Fitting an antibody to the helices of a phasin domain

A helical surface that mixes greasy and charged side chains poses a double problem: a binder must cover the nonpolar groups without burying charges that lack a partner. The target here was a phasin domain-containing protein from Gammaproteobacteria, and the binder was an antibody Fv.

Target sequence: MFEKMMTDMQAMMKPYQENLGGKQFQPISNLMILQAKTLEKLGSEQTRFYTECVEAITKQVENITKTTDKSKLQEAQVNFAQDMQSRVSRLFKTNMDIITEARENATSEVEALKTQAKAKA

Starting design: VH: QVQLQESGPGLVAPSQSLSITCTVSGFSLSKYKVNWVRQPPGKGLEWLGMIYKGGGAAYNSALKSRLSISKDNSKSQVFLKMNSLHTDDTARYYCARQKGSYLGYWGQGTTLTVSS VL: DIVLTQSPASLSASVGETVTITCRASGNVGFSLAWYQQKQGKSPQLLVYYAFILEDGVPSRFSGSGSGTQYSLKINSLQPEDFGSYYCQHDDGDSLTFGGGTKLEIK

In silico complex, binder last:
């Protein structure tokens, strides 16, 4: 879905690249592709998080229905809460890593534009 | 195993130049930024500069006229050069790998003494 | 051009005590703040990143908190191995900044 949208945007930009001296638009096209890839990574991680949480919840429900020992049920609930906290922390870390890398890559594309502008001057 | 190791001259006279090499293993310099940080004896950490994945560099603004950072991806080496050394440049010099906004892996550091 | 001001500059505490070290930023740093521990004669080691996430292997008695311009590292139930120097750090994409450090000494 995101890949189709980005492919369509790149196809729309191609005539301008070819007609206006391609190199001037390459860093701009790369920034648009970078934004699309960043959104795809974030969406993929959100989907994975959701799927893993549903699986963990399903397993916890099974543990609850099979276990009658109050002590074992309390231990299972504590372990489940800790597991869910860990999953939330991991998602936040992954999202921050993705966003930070995207910012770094965008900075590199902006520096490429500045270098191209200086070379033409 | 991610590792970084600094090597440098140890002792240098004032007004000369410093060249320190950071040799890395367990990761590609094309995928991670590397930072240079120094620590004068008994003092805190001072960021010197970094090299981006693509080979560009950024520098501490107070030192940038004297600093040059480069790398050789095929040799897994990052180079720090500093000109016009002063005795105040006496410090332990570290390289560190950056991921996200943090430095997870540090070299052991190499000591530079600037003395006549 | 963010400046990080750590306080206190030095701190004496006994084993078993709880201590808090603060890092004040001159502008909003968001979640781009990390904490490092440095023991005498050793390289710095990452403790906390993105303001509150513990690095793998760091004991749970360490915790980071804060937002905007005010951040804290809290150490519960101090152990003998916790004494050393602590630094906060911010990354704005083009440069890194370290706080001035906090030396934690045994009382």
């Amino acid at each position: 879905m995101f890949e189709k949208m980005m492919t369509d945007m790149q196809a729309m930009m191609k005539p301008y690249q070819e007609n206006l001296g391609g190199k001037q638009f390459q860093p701009i096209s790369n920034l648009m592709i970078l934004q699309a890839k960043t959104l795809e990574k974030l969406g993929s991680e959100q989907t994975r998080f959701y799927t893993e949480c549903v699986e963990a919840i399903t397993k916890q429900v099974e543990n609850i229905t099979k276990t009658t020992d109050k002590s074992k049920l309390q231990e299972a609930q504590v372990n489940f809460a800790q597991d869910m906290q860990s999953r939330v922390s991991r998602l936040f870390k992954t999202n921050m890593d993705i966003i930070t890398e995207a910012r770094e890559n965008a900075t590199s594309e902006v520096e490429a534009l500045k270098t191209q502008a200086k070379a033409k001057a | 195993q991610v590792q970084l190791q600094e090597s440098g001259p140890g002792l240098v006279a004032p007004s000369q130049s410093l060249s320190i090499t950071c040799t890395v293993s367990g990761f590609s310099l094309s995928k991670y930024k590397v930072n240079w940080v120094r620590q004068p004896p008994g003092k805190g950490l001072e960021w010197l500069g970094m090299i981006y994945k693509g080979g560009g560099a950024a520098y501490n603004s107070a030192l940038k006229s004297r600093l040059s950072i480069s790398k050789d991806n095929s040799k897994s080496q990052v180079f720090l050069k500093m000109n016009s050394l002063h005795t105040d440049d006496t410090a332990r010099y570290y390289c560190a790998r950056q991921k996200g906004s943090y430095l997870g892996y540090w070299g052991q550091g190499t000591t530079l003494t600037v003395s006549s | 051009d963010i400046v990080l001001t750590q306080s206190p500059a030095s701190l004496s505490a006994s084993v078993g005590e709880t201590v808090t070290i603060t890092c004040r930023a001159s502008g909003n740093v968001g979640f781009s703040l990390a904490w490092y521990q440095q023991k005498q004669g050793k390289s710095p080691q990452l403790l906390v990143y993105y303001a509150f996430i513990l690095e793998d292997g760091v004991p749970s008695r360490f915790s980071g908190s804060g937002s905007g311009t005010q951040y804290s590292l809290k150490i519960n139930s101090l152990q003998p191995e916790d004494f050393g120097s602590y630094y906060c750090q911010h990354d704005d994409g083009d440069s890194l900044t370290f706080g001035g450090g906090t030396k934690l000494e045994i009382k």

All structures and outcomes below were computed, so even the believable ones remain unmeasured predictions. Residues are numbered sequentially along each chain, and those of the antibody are marked heavy or light. Each step was built on the baseline, the best design so far.

Step 1 made heavy K33R and G100D with light F52V and D91Q. The starting design had no reliable placement on the target, so the old contacts were unknown. The variant ranked lower and was dropped. It could not be placed either, leaving the loss unexplained.

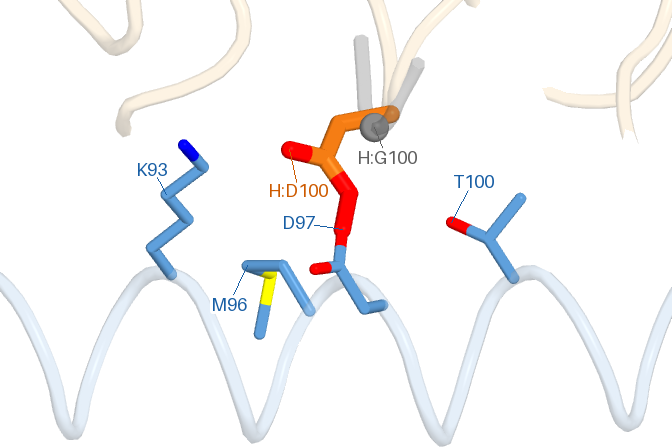
Heavy G100D is shown near target Lys93, Met96, Asp97 and Thr100, with the old residue gray, the new one orange and the target blue. Here and below, any dashes link polar atoms that lie close in one sampled model; the text counts only contacts that most of the models share.

Step 2 introduced light G30F and D92W in CDR-L1 and CDR-L3, again at positions without known contacts. The pair came out ahead in the prediction and became the baseline. Light Trp92 lay against target Arg103, while light Phe30 grazed target Met96. Added aromatic surface may have helped the antibody settle, though neither change was tested alone.

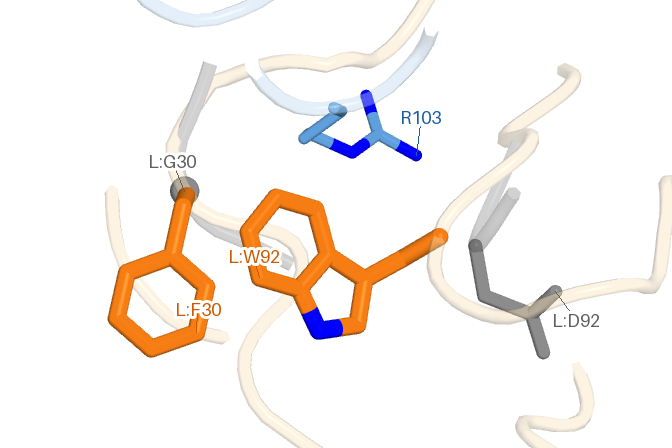
Light D92W and G30F are shown with target Arg103.

Step 3 combined heavy S101T with light S32V, I53M and G93V. Heavy Ser101 had hydrogen-bonded to target Arg103, which light Ser32 and Gly93 only brushed, and light Ile53 had rested on target Phe92. The modelled interaction got stronger, and all four were kept. Heavy Thr101 now met target Thr100, and light Met53 spanned target Phe92 and Lys93. Light Val32 reached target Met1, and light Val93 reached target Met9 and Met12. Broader nonpolar contact probably accounted for the shared gain.

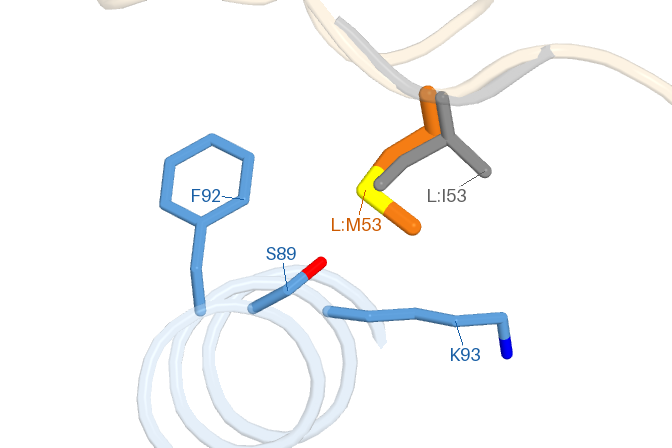
Light I53M is shown beside target Ser89, Phe92 and Lys93.

Step 4 tried heavy G54R and T101I with light F30Y and Y50T. Heavy Gly54 had no lasting partner, heavy Thr101 touched target Thr100, and light Phe30 touched target Met1 and Lys4. Light Tyr50 covered target Phe92, Met96, Asp97 and Thr100, hydrogen-bonding to the last two. This variant ranked far lower and was discarded. It could not be placed reliably, possibly because threonine is too short to replace the tyrosine.

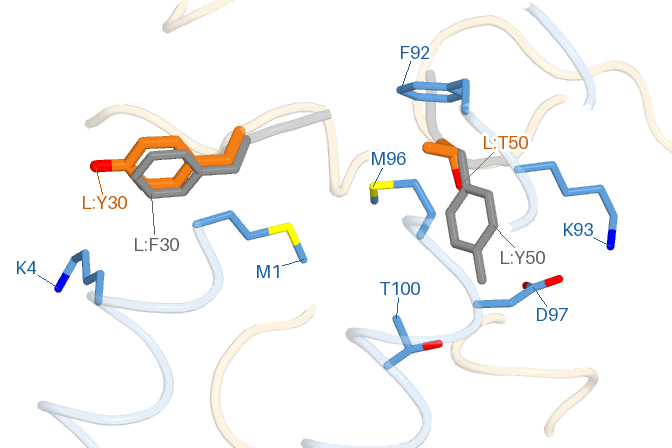
Light Y50T and F30Y are shown with target residues including Met1, Lys4, Phe92 and Asp97.

Step 5 made heavy K33I with light F30G and W92S. Heavy Lys33 had formed a salt bridge to target Glu104, close to the like charge of Arg103. Light Phe30 and Trp92 both lay on target Met1 and Lys4, and the tryptophan also touched Met5 and hydrogen-bonded to Asp8. The design came out behind in the prediction, so the baseline stood. Heavy Ile33 found no stable partner, light Gly30 made only glancing contacts, and light Ser92 formed a backbone hydrogen bond with target Arg103. Lost charge pairing or lost aromatic packing could each have contributed.

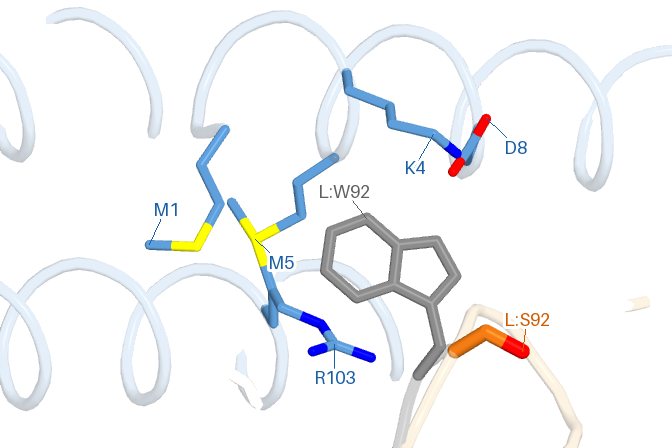
Light W92S is shown with target Met1, Lys4, Met5, Asp8 and Arg103.

Step 6 brought light F52Y, D91Q and W92V. Light Phe52 had touched target Phe92, light Asp91 had a salt bridge to target Arg103, and light Trp92 lay on the target's amino-terminal segment. The modelled interaction got much weaker, and the changes were dropped. The antibody shifted, with none of the new residues holding a contact. Neutralizing the partner of target Arg103 was one plausible cause.

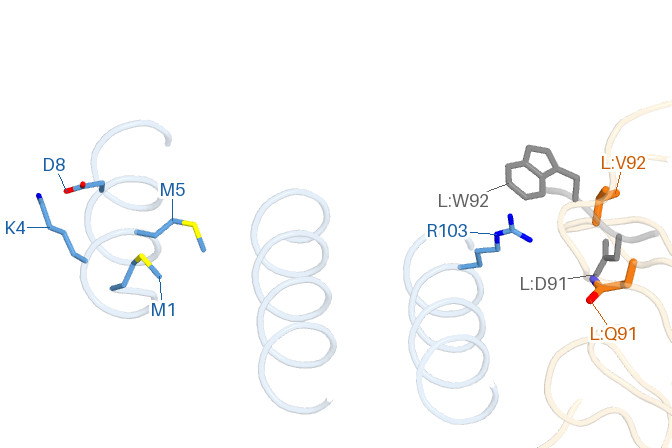
Light W92V and D91Q are shown with target Met1, Lys4, Met5, Asp8 and Arg103.

Step 7 joined heavy G56S to light W92D and V93G. Heavy Gly56 had skimmed target Glu111, light Trp92 held its amino-terminal contacts, and light Val93 lay against target Met9 and Met12. The ranking was essentially level, and the baseline stayed. The antibody moved, both new light residues merely grazed target Arg103, and heavy Lys33 lost its salt bridge. Apparently neither that bridge nor the tryptophan was indispensable.

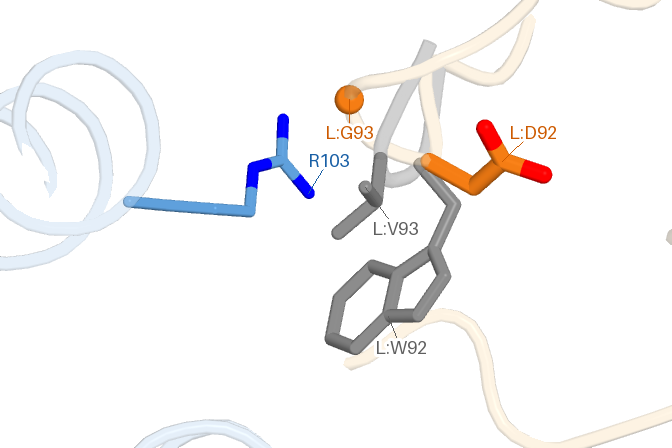
Light W92D and V93G are shown near target Arg103.

Step 8 tested light F31V, V93L and D94N. In that order, the old residues had touched target Phe92, rested on Met9 and Met12, and brushed Met12 and Thr107. The variant fell far behind in the prediction and was set aside. With no dependable placement, contacts could not explain the loss.

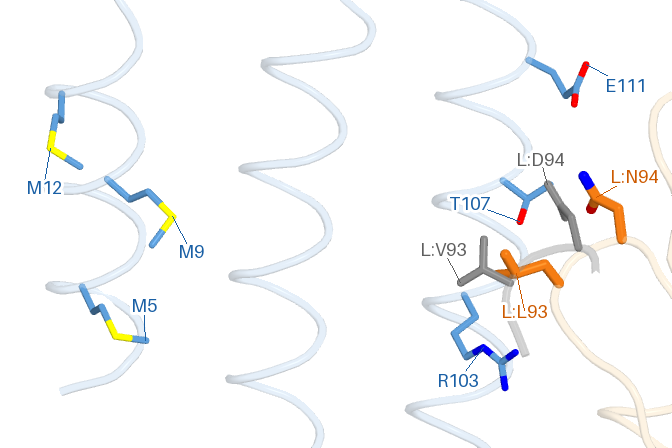
Light V93L and D94N are shown with target residues including Met9, Met12 and Thr107.

Step 9 paired light F30M with Y50P, replacing the ring on target Met1 and Lys4 and the ring bonded to target Asp97 and Thr100. It ranked far lower and was rejected. No trustworthy complex emerged. Proline lacks both the aromatic face and the hydroxyl of tyrosine, which likely mattered.

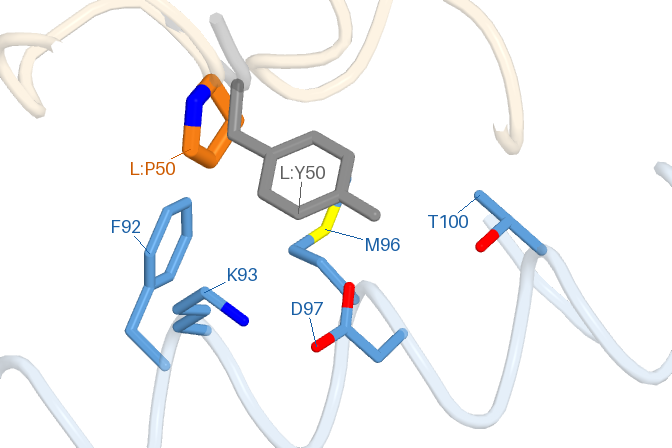
Light Y50P is shown against target Phe92, Lys93, Met96, Asp97 and Thr100.

Step 10 made light F31Y, Y50I and D91Y. The old residues had respectively touched target Phe92, covered the patch around Asp97, and paired with Arg103. The modelled interaction became far weaker, and nothing was kept. The placement was uncertain, perhaps because hydrogen bonds and a salt bridge were removed together.

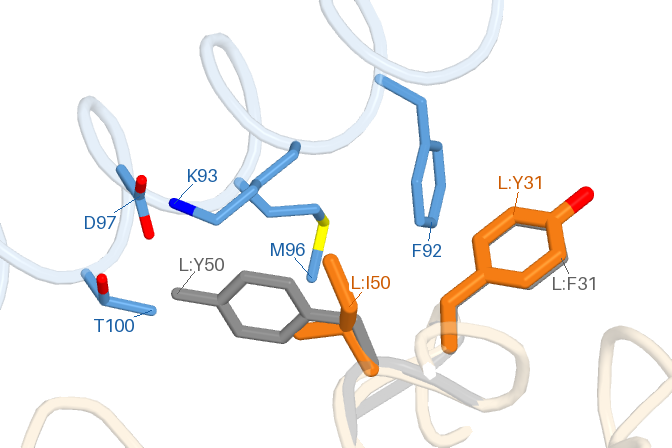
Light Y50I and F31Y are shown with target Phe92, Lys93, Met96, Asp97 and Thr100.

Step 11 introduced light M53N, D91W and W92Y. The methionine had covered target Phe92 and Lys93, the aspartate had paired with Arg103, and the tryptophan had lain on the amino-terminal segment. This design ranked much lower and was dropped. It had no reliable placement, though losing both a negative charge and a nonpolar contact could have been responsible.

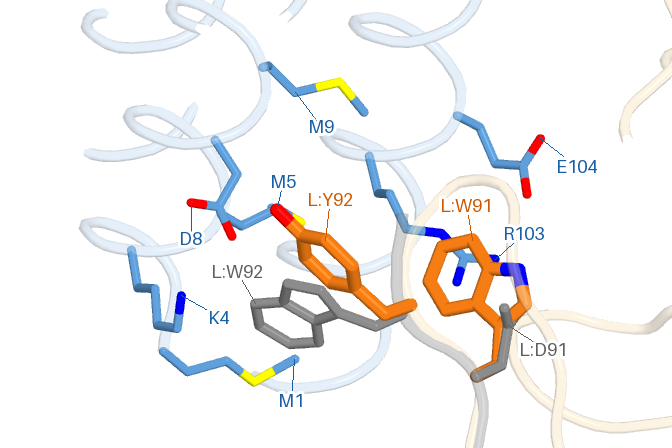
Light W92Y and D91W are shown with target residues including Met1, Asp8, Arg103 and Glu104.

Step 12 combined heavy G56S and G100K with light F52I. Heavy Gly56 had skimmed target Glu111, heavy Gly100 had a backbone hydrogen bond to target Arg103, and light Phe52 touched target Phe92. The variant ranked higher and became the baseline. Heavy Lys100 kept that bond and added a salt bridge to target Glu101, packing against Thr100 and a hydrogen bond to the Asp97 backbone. Heavy Ser56, Gly54 and Gly55 hydrogen-bonded to target Glu111, while light Ile52 stayed on target Phe92. The new polar contacts probably suited this acidic stretch, though no change was isolated.

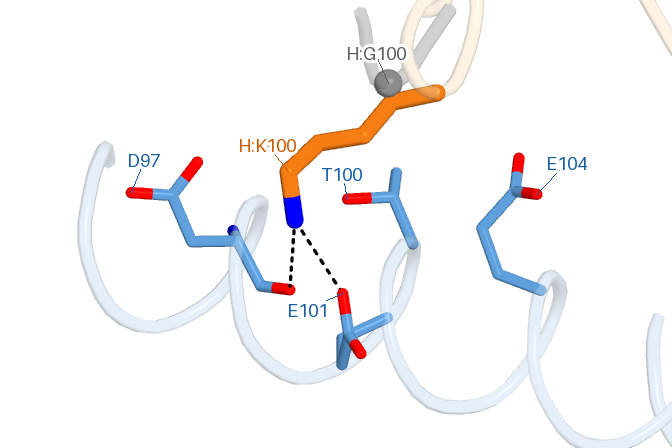
Heavy G100K is shown with target Asp97, Thr100, Glu101 and Glu104.

Step 13 tried heavy G54N with light Y50V and D94W. The glycine had bonded to target Glu111, the tyrosine to Asp97 and Thr100, and the aspartate had just reached Met12. The prediction put this variant far behind, leaving the baseline unchanged. No reliable complex formed, and the missing tyrosine was again a likely cause.

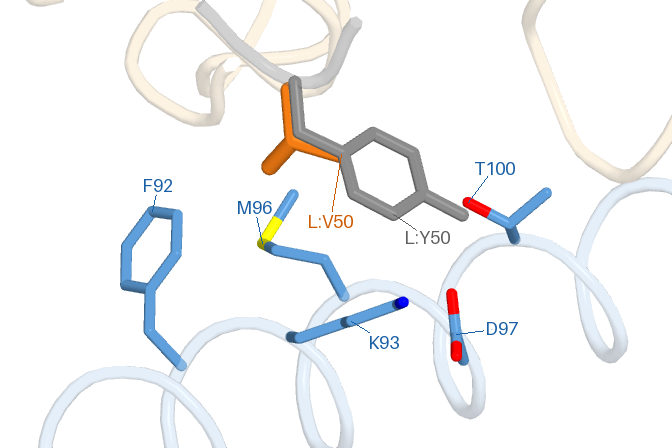
Light Y50V is shown beside target Phe92, Lys93, Met96, Asp97 and Thr100.

Step 14 made heavy T101I with light Y50H and D91P, replacing residues that met target Thr100, the patch from Phe92 to Thr100, and Arg103, respectively. The modelled interaction got much weaker, and the set was discarded. Light His50 still bonded to target Asp97 but lost Phe92 and the hydrogen bond to Thr100. Light Pro91 offered target Arg103 only a backbone hydrogen bond. These losses seemingly outweighed the wider packing of heavy Ile101.

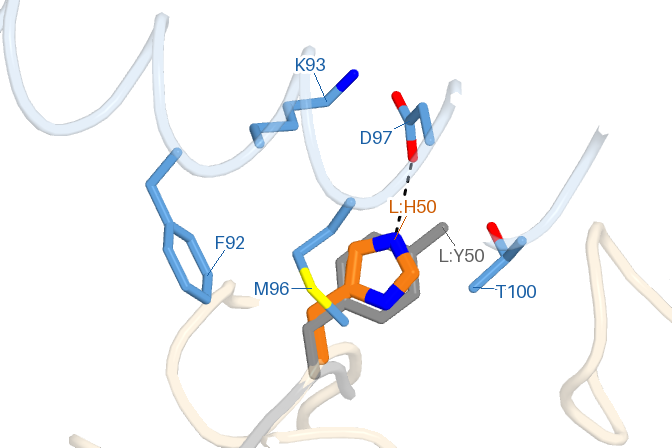
Light Y50H is shown with target Phe92, Lys93, Met96, Asp97 and Thr100.

Step 15 brought heavy G54D with light W92S and D94L. The glycine had bonded to target Glu111, the tryptophan had engaged Met1, Lys4, Met5 and Asp8, and the aspartate had grazed Met12. The design came out ahead in the prediction and became the baseline. The antibody shifted, setting light Leu94 on target Thr107 and Glu111, light Val93 on target Arg103 and Glu104, and light Phe31 on target Met96. Heavy Asp54 and light Ser92 made little or no contact, so the redistributed packing may explain the gain.

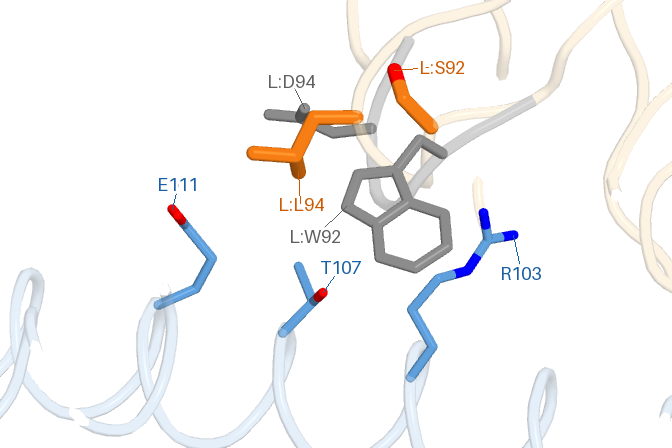
Light W92S and D94L are shown with target Arg103, Thr107 and Glu111.

Step 16 tested heavy T101H with light Y49T and M53Q. Heavy Thr101 had touched target Thr100, the light framework residue Tyr49 lay on target Lys93, and light Met53 covered target Phe92 and Lys93. The variant ranked far lower and was dropped. It could not be placed with confidence, possibly because smaller or more polar residues covered that patch poorly.

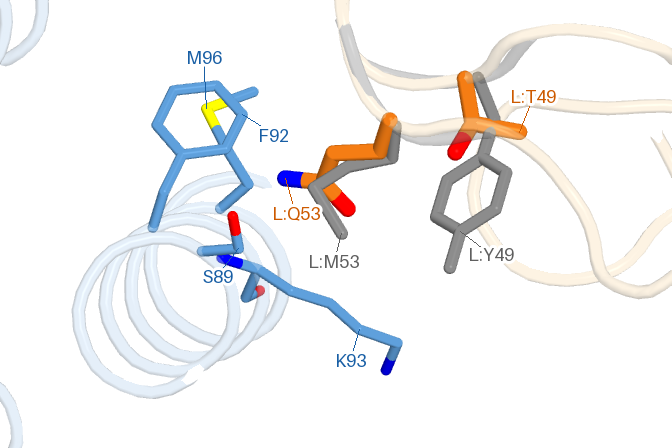
Light M53Q and Y49T are shown near target Ser89, Phe92, Lys93 and Met96.

The best design came from step 15 and built on steps 2, 3 and 12. It ranked far higher than the start and had a confidently predicted interface.

Final design: VH: QVQLQESGPGLVAPSQSLSITCTVSGFSLSKYKVNWVRQPPGKGLEWLGMIYKDGSAAYNSALKSRLSISKDNSKSQVFLKMNSLHTDDTARYYCARQKKTYLGYWGQGTTLTVSS VL: DIVLTQSPASLSASVGETVTITCRASGNVFFVLAWYQQKQGKSPQLLVYYAIMLEDGVPSRFSGSGSGTQYSLKINSLQPEDFGSYYCQHDSVLSLTFGGGTKLEIK

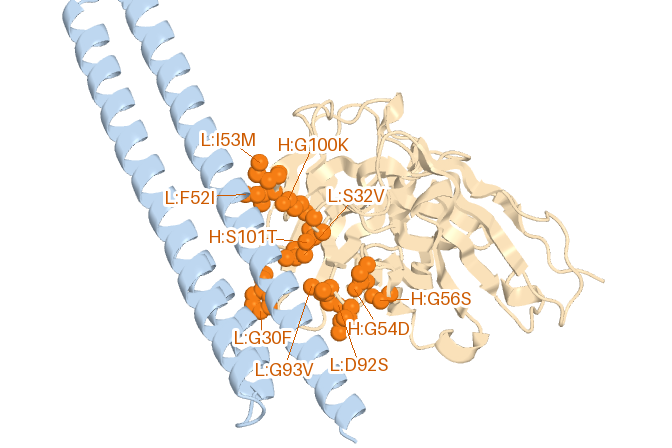
The final complex is shown with the target pale blue, the binder pale orange and side chains differing from the start as orange spheres.

The predictions favored an interface carried mostly by the light chain. Light Tyr50 supplied a ring for target Phe92, Lys93 and Met96 and a hydrogen bond for Asp97, while light Asp91 supplied a negative charge for target Arg103. Every variant replacing either ranked lower, although always alongside other changes. Around the tyrosine, the favored side chains were aromatic or nonpolar: light Phe31, Tyr49, Ile52 and Met53. Aliphatic light Val93 and Leu94 covered the region around target Thr107, and light Phe30 covered target Asp8 and Met12. Heavy Lys33 paired with target Glu104, and the compact heavy Thr101 met target Thr100.

Light position 92 did not need bulk, and heavy Ser56 and Lys100 arrived in a favorable step but were not among the final principal contacts. What the predictions most consistently disfavored was replacing light Tyr50, removing the charge of light Asp91, or thinning the nonpolar cover over target Phe92 and Lys93.